Shaping an antibody against a Variovorax thiol:disulfide interchange protein

A tryptophan on a helix was the most distinctive residue of this site on the target, a thiol:disulfide interchange protein from Variovorax. The binder was an antibody Fv. All structures and binding outcomes here were computed predictions, and none was measured.

Target sequence: MLPSAFAQRRSDSVEGRFGKLDGMRFEQLPFQDAIKVVHGDGKRQIAVFSDPNCGHCKRVDKDLKALGNVTVHVFLYPVLGEDSSAKARNLWCGGRNRAAAWEAWIEKGAEPTSSAGGCDTSALQRNAALGRRLGIRGTPALVFGDGTFVPGAIPVRWIEQLLATGRS

Starting binder: VH: QVQLVQSGAEVKKPGSSVKVSCKASGGSSINYLYEVSWVRQAPGQGLEWMGGIITIFDEVNYAQKFQGRVTITADESTSTAYMELSSLRSEDTAVYYCARLDLSTGSFVWGQGTTVTVSS VL: DIQMTQSPSSVSTSVGDRVTITCRASQDIYFQLAWYQQKPGKAPKLLIYDADTLESGVPSRFSGSGSGTDFTLTISTLQPEDFATYYCQQNYDSLLTFGGGTKVDIK

The predicted pose of the binder on its target:
């Protein structure tokens, strides 16, 4: 595509809105600290920083499920208050199937409950530190396989295009 | 808070062209367009999508009815989109709207409309 | 192109009545549907996005429902300012399309 007026500004205006992951490649993200949700064949990749109480985060989750053929790495990123923090702890500590707990909450409003004590929640602290490093000021924040960083919800048709171009 | 302001009404002769502008303004920072659609409405008729531009993908899509007659462009440095319709006919008399994608809703916020009257 | 079939094309009704407008997509668009209100001489105004989510400042008498191919806009207790034309629009595909519109008139 050869946009006439924008060709004089290399990619500065586009990068000003959708930048690249700063200081790391997508494959270097700490996926052990994320909830992994696989839809369809799971071949396309996306990371989503998500607050359990964020309506736009719920929208993005529903869109990704509808698109299918994508692995979603959900980095719990509670920023809307103590209830979000409590839900994030319960989702992380809710037993063996974090993906099922996340989907039950997002789709059905099934309140997450934790397993009995002793759960290590240090992943949530690392997610908070990672989000600060990446400049994430709100949720959702989306990171695509080519490192494209989107600080907010976008239409599903844009997600589809970014998943297609972000394969690496 | 972002508002779209369109260029003023035009009276055109059949066979000529019209170019309508749509400027995003009023935001607290850079007013990126992201995606702008052009929609027209003939008197007493419904909304008709003509085409749109998605600036971050360098992608322009046209409705089949307008393919070959419409050209949609954007200049993010001025936050302005343009729609040019050529070979005007009396049936092109309509109000022409631009609409900018609002990322928070995934839906559009509309300009005030530009009336184009094509008369011989 | 995804065709959007909106019905009815018009309805004559009274203040206080419940109004139901339907929109059908020619293929699955999941919940990627918006409802707009348009008054004569004005640009369309967003009422509902994502099929069921009210835009900020829209009265709670407006509600949306549905997913997949079948969608409904409901005005629970019609007010005088609600006489207008209503349009659905899919935003699942980049070739955007509108329903034919529903004119809500005073009886």

Binder residues carry H: or L: for the heavy or light chain, each numbered sequentially, and target residues have no prefix. Each trial was compared with the parent, the best design up to that point.

With H:I30F + L:F31V, the modelled complex seemed far more loosely bound. L:Phe31 had lain against Lys62 and Asp63, but valine made no lasting contact, and neither residue at H:30 engaged the target. The pose shifted, breaking hydrogen bonds from L:Gln32 to Asp63 and from the H:Thr105 backbone to Arg59. Losing the ring was the likelier cause.

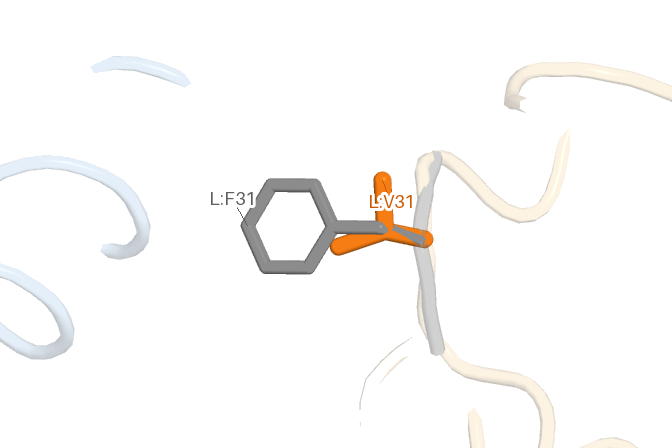
L:F31V, with the old binder overlaid on the new pose and no target residue near enough to draw; close-ups show old side chains gray, new ones orange and target residues blue. In every panel, a dashed line is a polar contact in that particular model; a bond that most other predictions lack is treated as absent in the text.

The H:F108M + L:F31I variant was predicted to bind much less tightly than the parent. H:Phe108 had only grazed Arg157, and the variant could not be placed reliably. Branched aliphatic residues at L:31 had now twice accompanied a large loss, suggesting that a flat ring better suited Lys62 and Asp63 here.

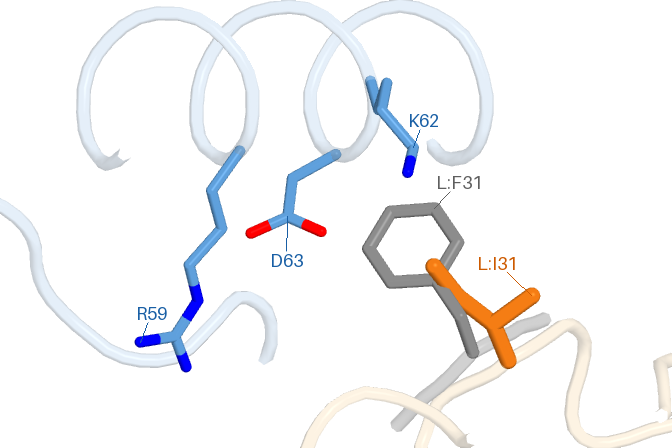
L:F31I overlaid on the parent's pose, with Arg59, Lys62 and Asp63.

For H:F57H + L:Y30E, the computed verdict was a large impairment. H:Phe57 had nestled against Trp158, Gln161 and Leu162, and L:Tyr30 against Ala66. No dependable pose emerged, but both mutations put more polar groups at largely nonpolar contacts, which may have been costly.

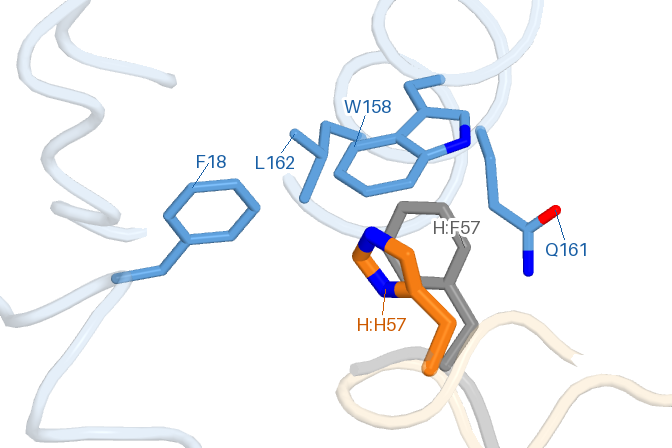
H:F57H overlaid on the parent's pose, with Phe18, Trp158, Gln161 and Leu162.

When H:F57Y + L:Y92S was introduced, predicted binding weakened sharply. The variant's position on the target was uncertain. Tyrosine added a hydroxyl to the ring beside Trp158 and Leu162, while serine removed the ring that had covered Val156. Either could have been responsible.

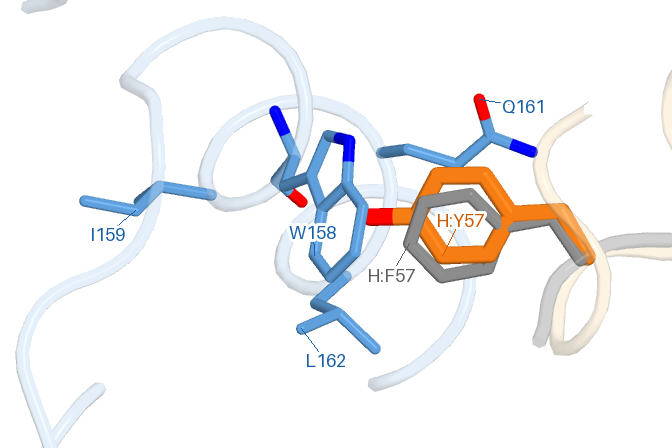
H:F57Y overlaid on the parent's pose, with Trp158, Ile159, Gln161 and Leu162.

Mutated by H:Y34L + H:I54V, the binder was expected to bind more strongly, and it became the parent. Both positions touched Trp158 before and after, so smaller hydrophobic side chains perhaps let the indole settle more comfortably. As the pose adjusted, H:Glu76 gained a salt bridge to Arg17 and the H:Ser104 backbone lost its hydrogen bond to His56.

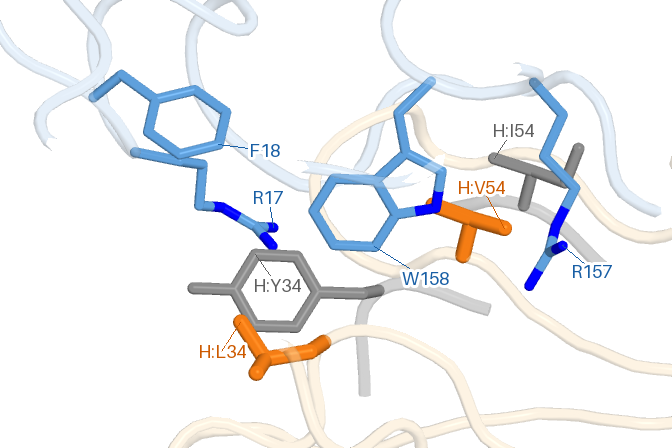
H:Y34L + H:I54V, with Arg17, Phe18, Arg157 and Trp158.

With H:L103Y + H:S104D, the complex seemed far looser in the prediction. In the third heavy-chain binding loop, H:Leu103 had rested on Ile154, Pro155 and Trp158, while H:Ser104 skimmed His56 and Arg59. No trustworthy pose was found, leaving crowding by tyrosine and the added charge as possible explanations.

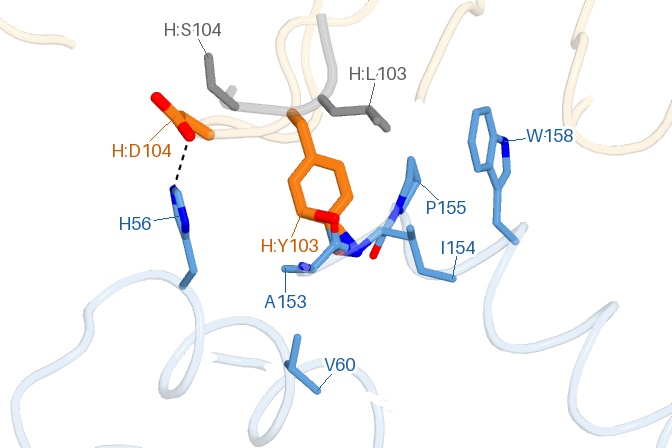
H:L103Y + H:S104D, with His56, Val60, Ala153, Ile154, Pro155 and Trp158.

The H:E59Y + L:Q32W variant was predicted to bind less tightly. H:Glu59 had only brushed Gln161, whereas tyrosine packed against Arg9 and hydrogen-bonded to it. In the shifted pose, L:Trp32 kept the Val156 contact and reached Ala66, but lacked glutamine's hydrogen bond to Asp63. The extra packing may not have repaid that loss.

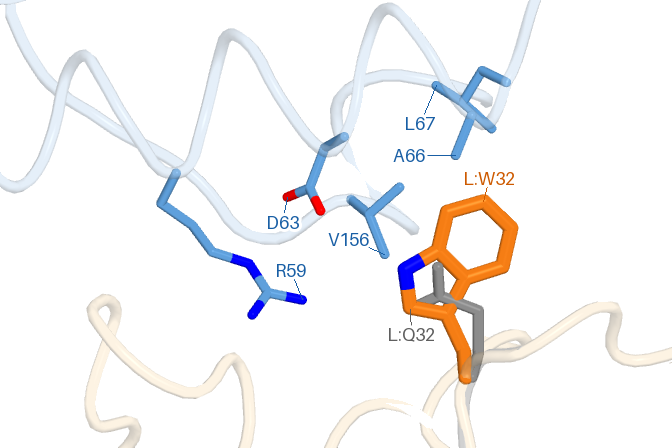
L:Q32W, with the old binder overlaid on the new pose, beside Arg59, Asp63, Ala66, Leu67 and Val156.

For H:V60T + L:L95R, the computed verdict was essentially no change, and the parent stayed. Neither position held a lasting contact before or after, which probably explained why even a new charge was tolerated.

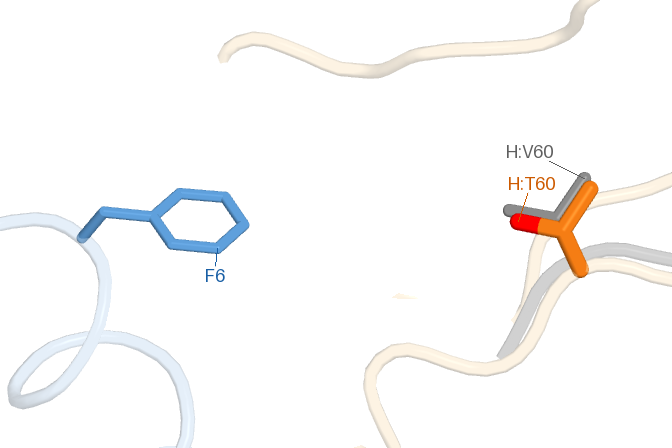
H:V60T, with Phe6.

When H:L34I + H:F57N was introduced, predicted binding fell steeply. H:Leu34 had touched Trp158, and H:Phe57 had spanned Val14, Trp158, Gln161 and Leu162. The variant had no reliable placement. Asparagine could hardly cover so broad a nonpolar patch, although isoleucine's different branching might also have hurt.

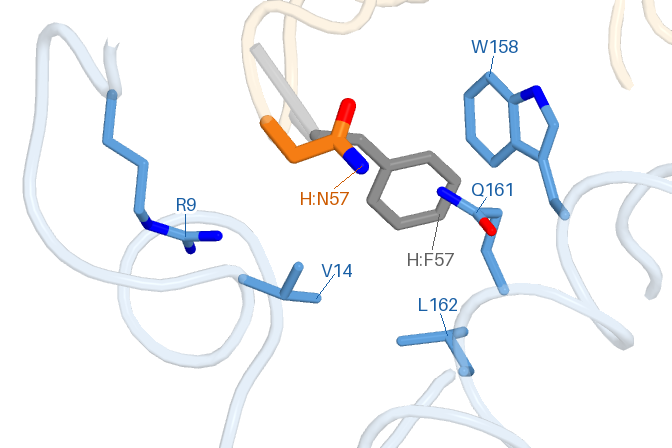
H:F57N overlaid on the parent's pose, with Arg9, Val14, Trp158, Gln161 and Leu162.

Carrying L:N91L + L:D93N, the binder was expected to bind more strongly, and it became the parent. L:91 kept its hydrogen bond to Arg157, which used the backbone and so could survive a side-chain swap. L:93 still only grazed that arginine. The pose moved, bringing H:Tyr32 against Glu15 but breaking the H:Glu76 salt bridge and parting H:Leu103 from Trp158. These contacts did not explain the gain.

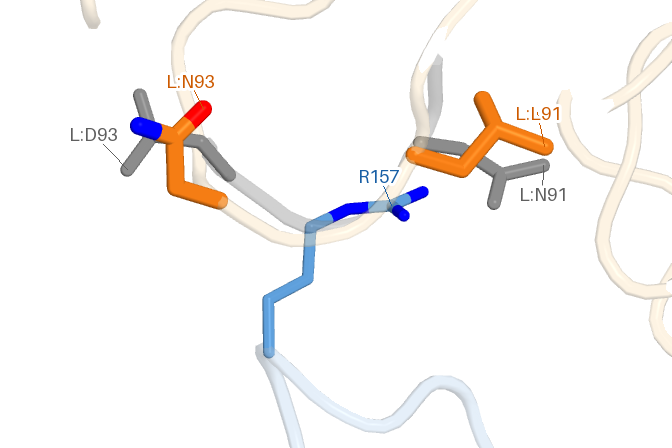
L:N91L + L:D93N, with Arg157.

With H:Y32F + H:E35Y, the modelled complex seemed much more loosely bound. H:Tyr32 had leaned on Glu15, while H:Glu35 had formed a salt bridge with Arg157 and a hydrogen bond to Trp158. No pose could be trusted, but replacing that carboxylate with a bulky neutral ring looked more disruptive than removing a hydroxyl at H:32.

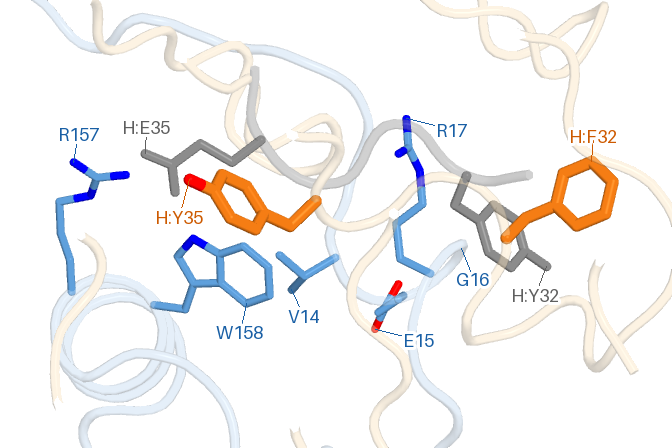
H:Y32F + H:E35Y, with Val14, Glu15, Gly16, Arg17, Arg157 and Trp158.

The H:Y32H + L:S94V variant was predicted to bind about as tightly as the parent, and was not kept. Histidine lost the Glu15 contact, while valine packed against Arg157, which serine had scarcely reached. The changes may have cancelled, or neither mattered much.

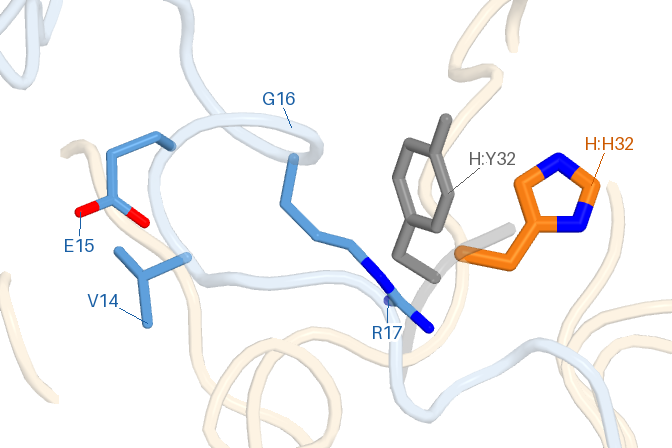
H:Y32H, with Val14, Glu15, Gly16 and Arg17.

For H:I56T + H:L103N, the computed verdict was a severe impairment. Threonine kept isoleucine's contacts with Phe18 and Trp158. As the pose shifted, H:103 exchanged a bond from its backbone to Arg59 for a hydrogen bond to the backbone of Ala153. Both mutations added polarity near hydrophobic surface, where the cost of shedding water may have outweighed any bonding.

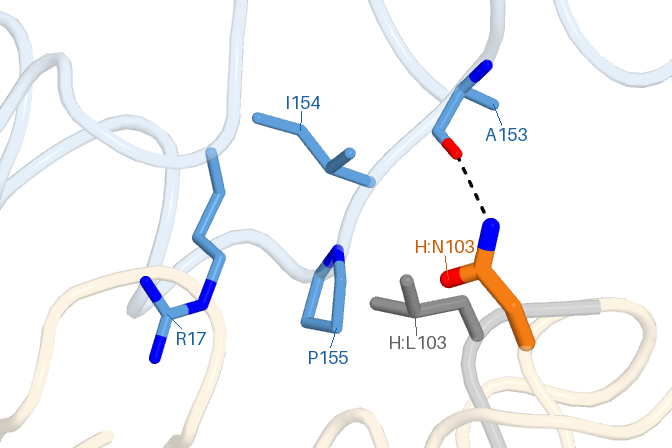
H:L103N, with Arg17, Ala153, Ile154 and Pro155.

When H:Y32K + H:L103E was introduced, predicted binding weakened. Lysine did not keep tyrosine's contact with Glu15, and glutamate only grazed Arg59, losing the backbone hydrogen bond that leucine had made. Opposite charges thus yielded no salt bridge at either position in the altered pose.

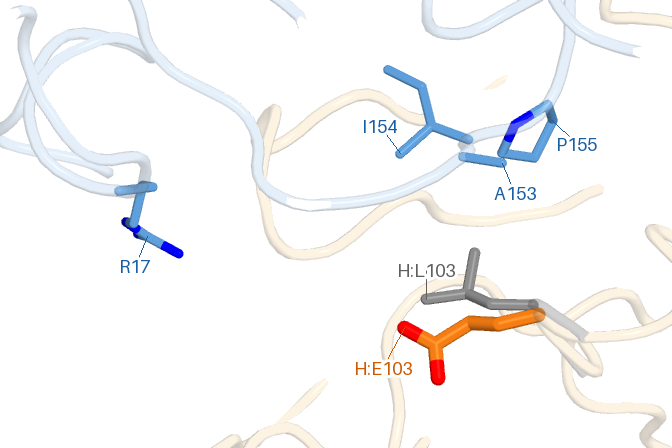
H:L103E, with Arg17, Ala153, Ile154 and Pro155.

Mutated by H:G106S + L:D50Y, the binder was expected to bind more strongly, and it became the parent. L:Asp50 had formed a salt bridge with Arg59. Tyrosine instead lay against that arginine and hydrogen-bonded to its backbone and to Asp63. H:106 went from skimming Arg59 to skimming Ile154 and Pro155, and the shifted pose parted L:Phe31 from Lys62 and H:Tyr32 from Glu15. Tyrosine's blend of packing and hydrogen bonding was the likelier source of the gain, though it was not tested alone.

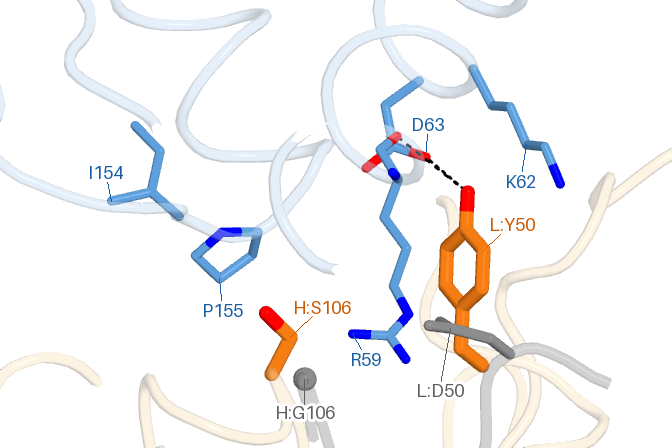
L:D50Y + H:G106S, with Arg59, Lys62, Asp63, Ile154 and Pro155.

The best design overall therefore carried H:Y34L + H:I54V + H:G106S + L:D50Y + L:N91L + L:D93N. Its interface was modelled with confidence, and its predicted binding was far better than the starting binder's.

Final binder: VH: QVQLVQSGAEVKKPGSSVKVSCKASGGSSINYLLEVSWVRQAPGQGLEWMGGIVTIFDEVNYAQKFQGRVTITADESTSTAYMELSSLRSEDTAVYYCARLDLSTSSFVWGQGTTVTVSS VL: DIQMTQSPSSVSTSVGDRVTITCRASQDIYFQLAWYQQKPGKAPKLLIYYADTLESGVPSRFSGSGSGTDFTLTISTLQPEDFATYYCQQLYNSLLTFGGGTKVDIK

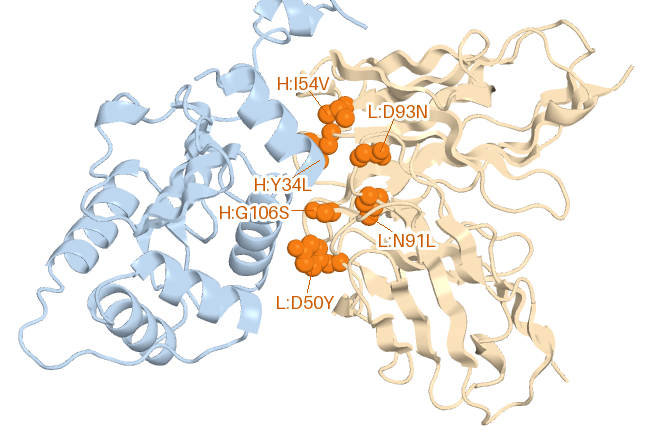
The whole final complex, with the target pale blue, the binder pale orange and side chains that differ from the start as orange spheres.

Because mutations came in pairs, the lessons for single positions remained inferences. The predictions favored a hydrophobic cradle for Trp158, built from H:Leu34, H:Val54, H:Ile56, H:Phe57 and H:Leu101, with leucine at H:103 against nearby Ile154. They favored a carboxylate at H:35 to engage Arg157 and Trp158, while the backbone of L:91 also held Arg157. At Arg59 and Asp63, they favored neutral hydrogen-bonding side chains, L:Tyr50 and L:Gln32, with the ring of L:Tyr30 on Ala66.

The predictions argued against making H:56, H:57 or H:103 more polar, or giving up the acid at H:35. Variants that removed the rings at L:30, L:31 or L:92 also fared poorly, although the latter two made no firm contact in the final model. H:60 and L:95, which did not engage the target, appeared tolerant of change.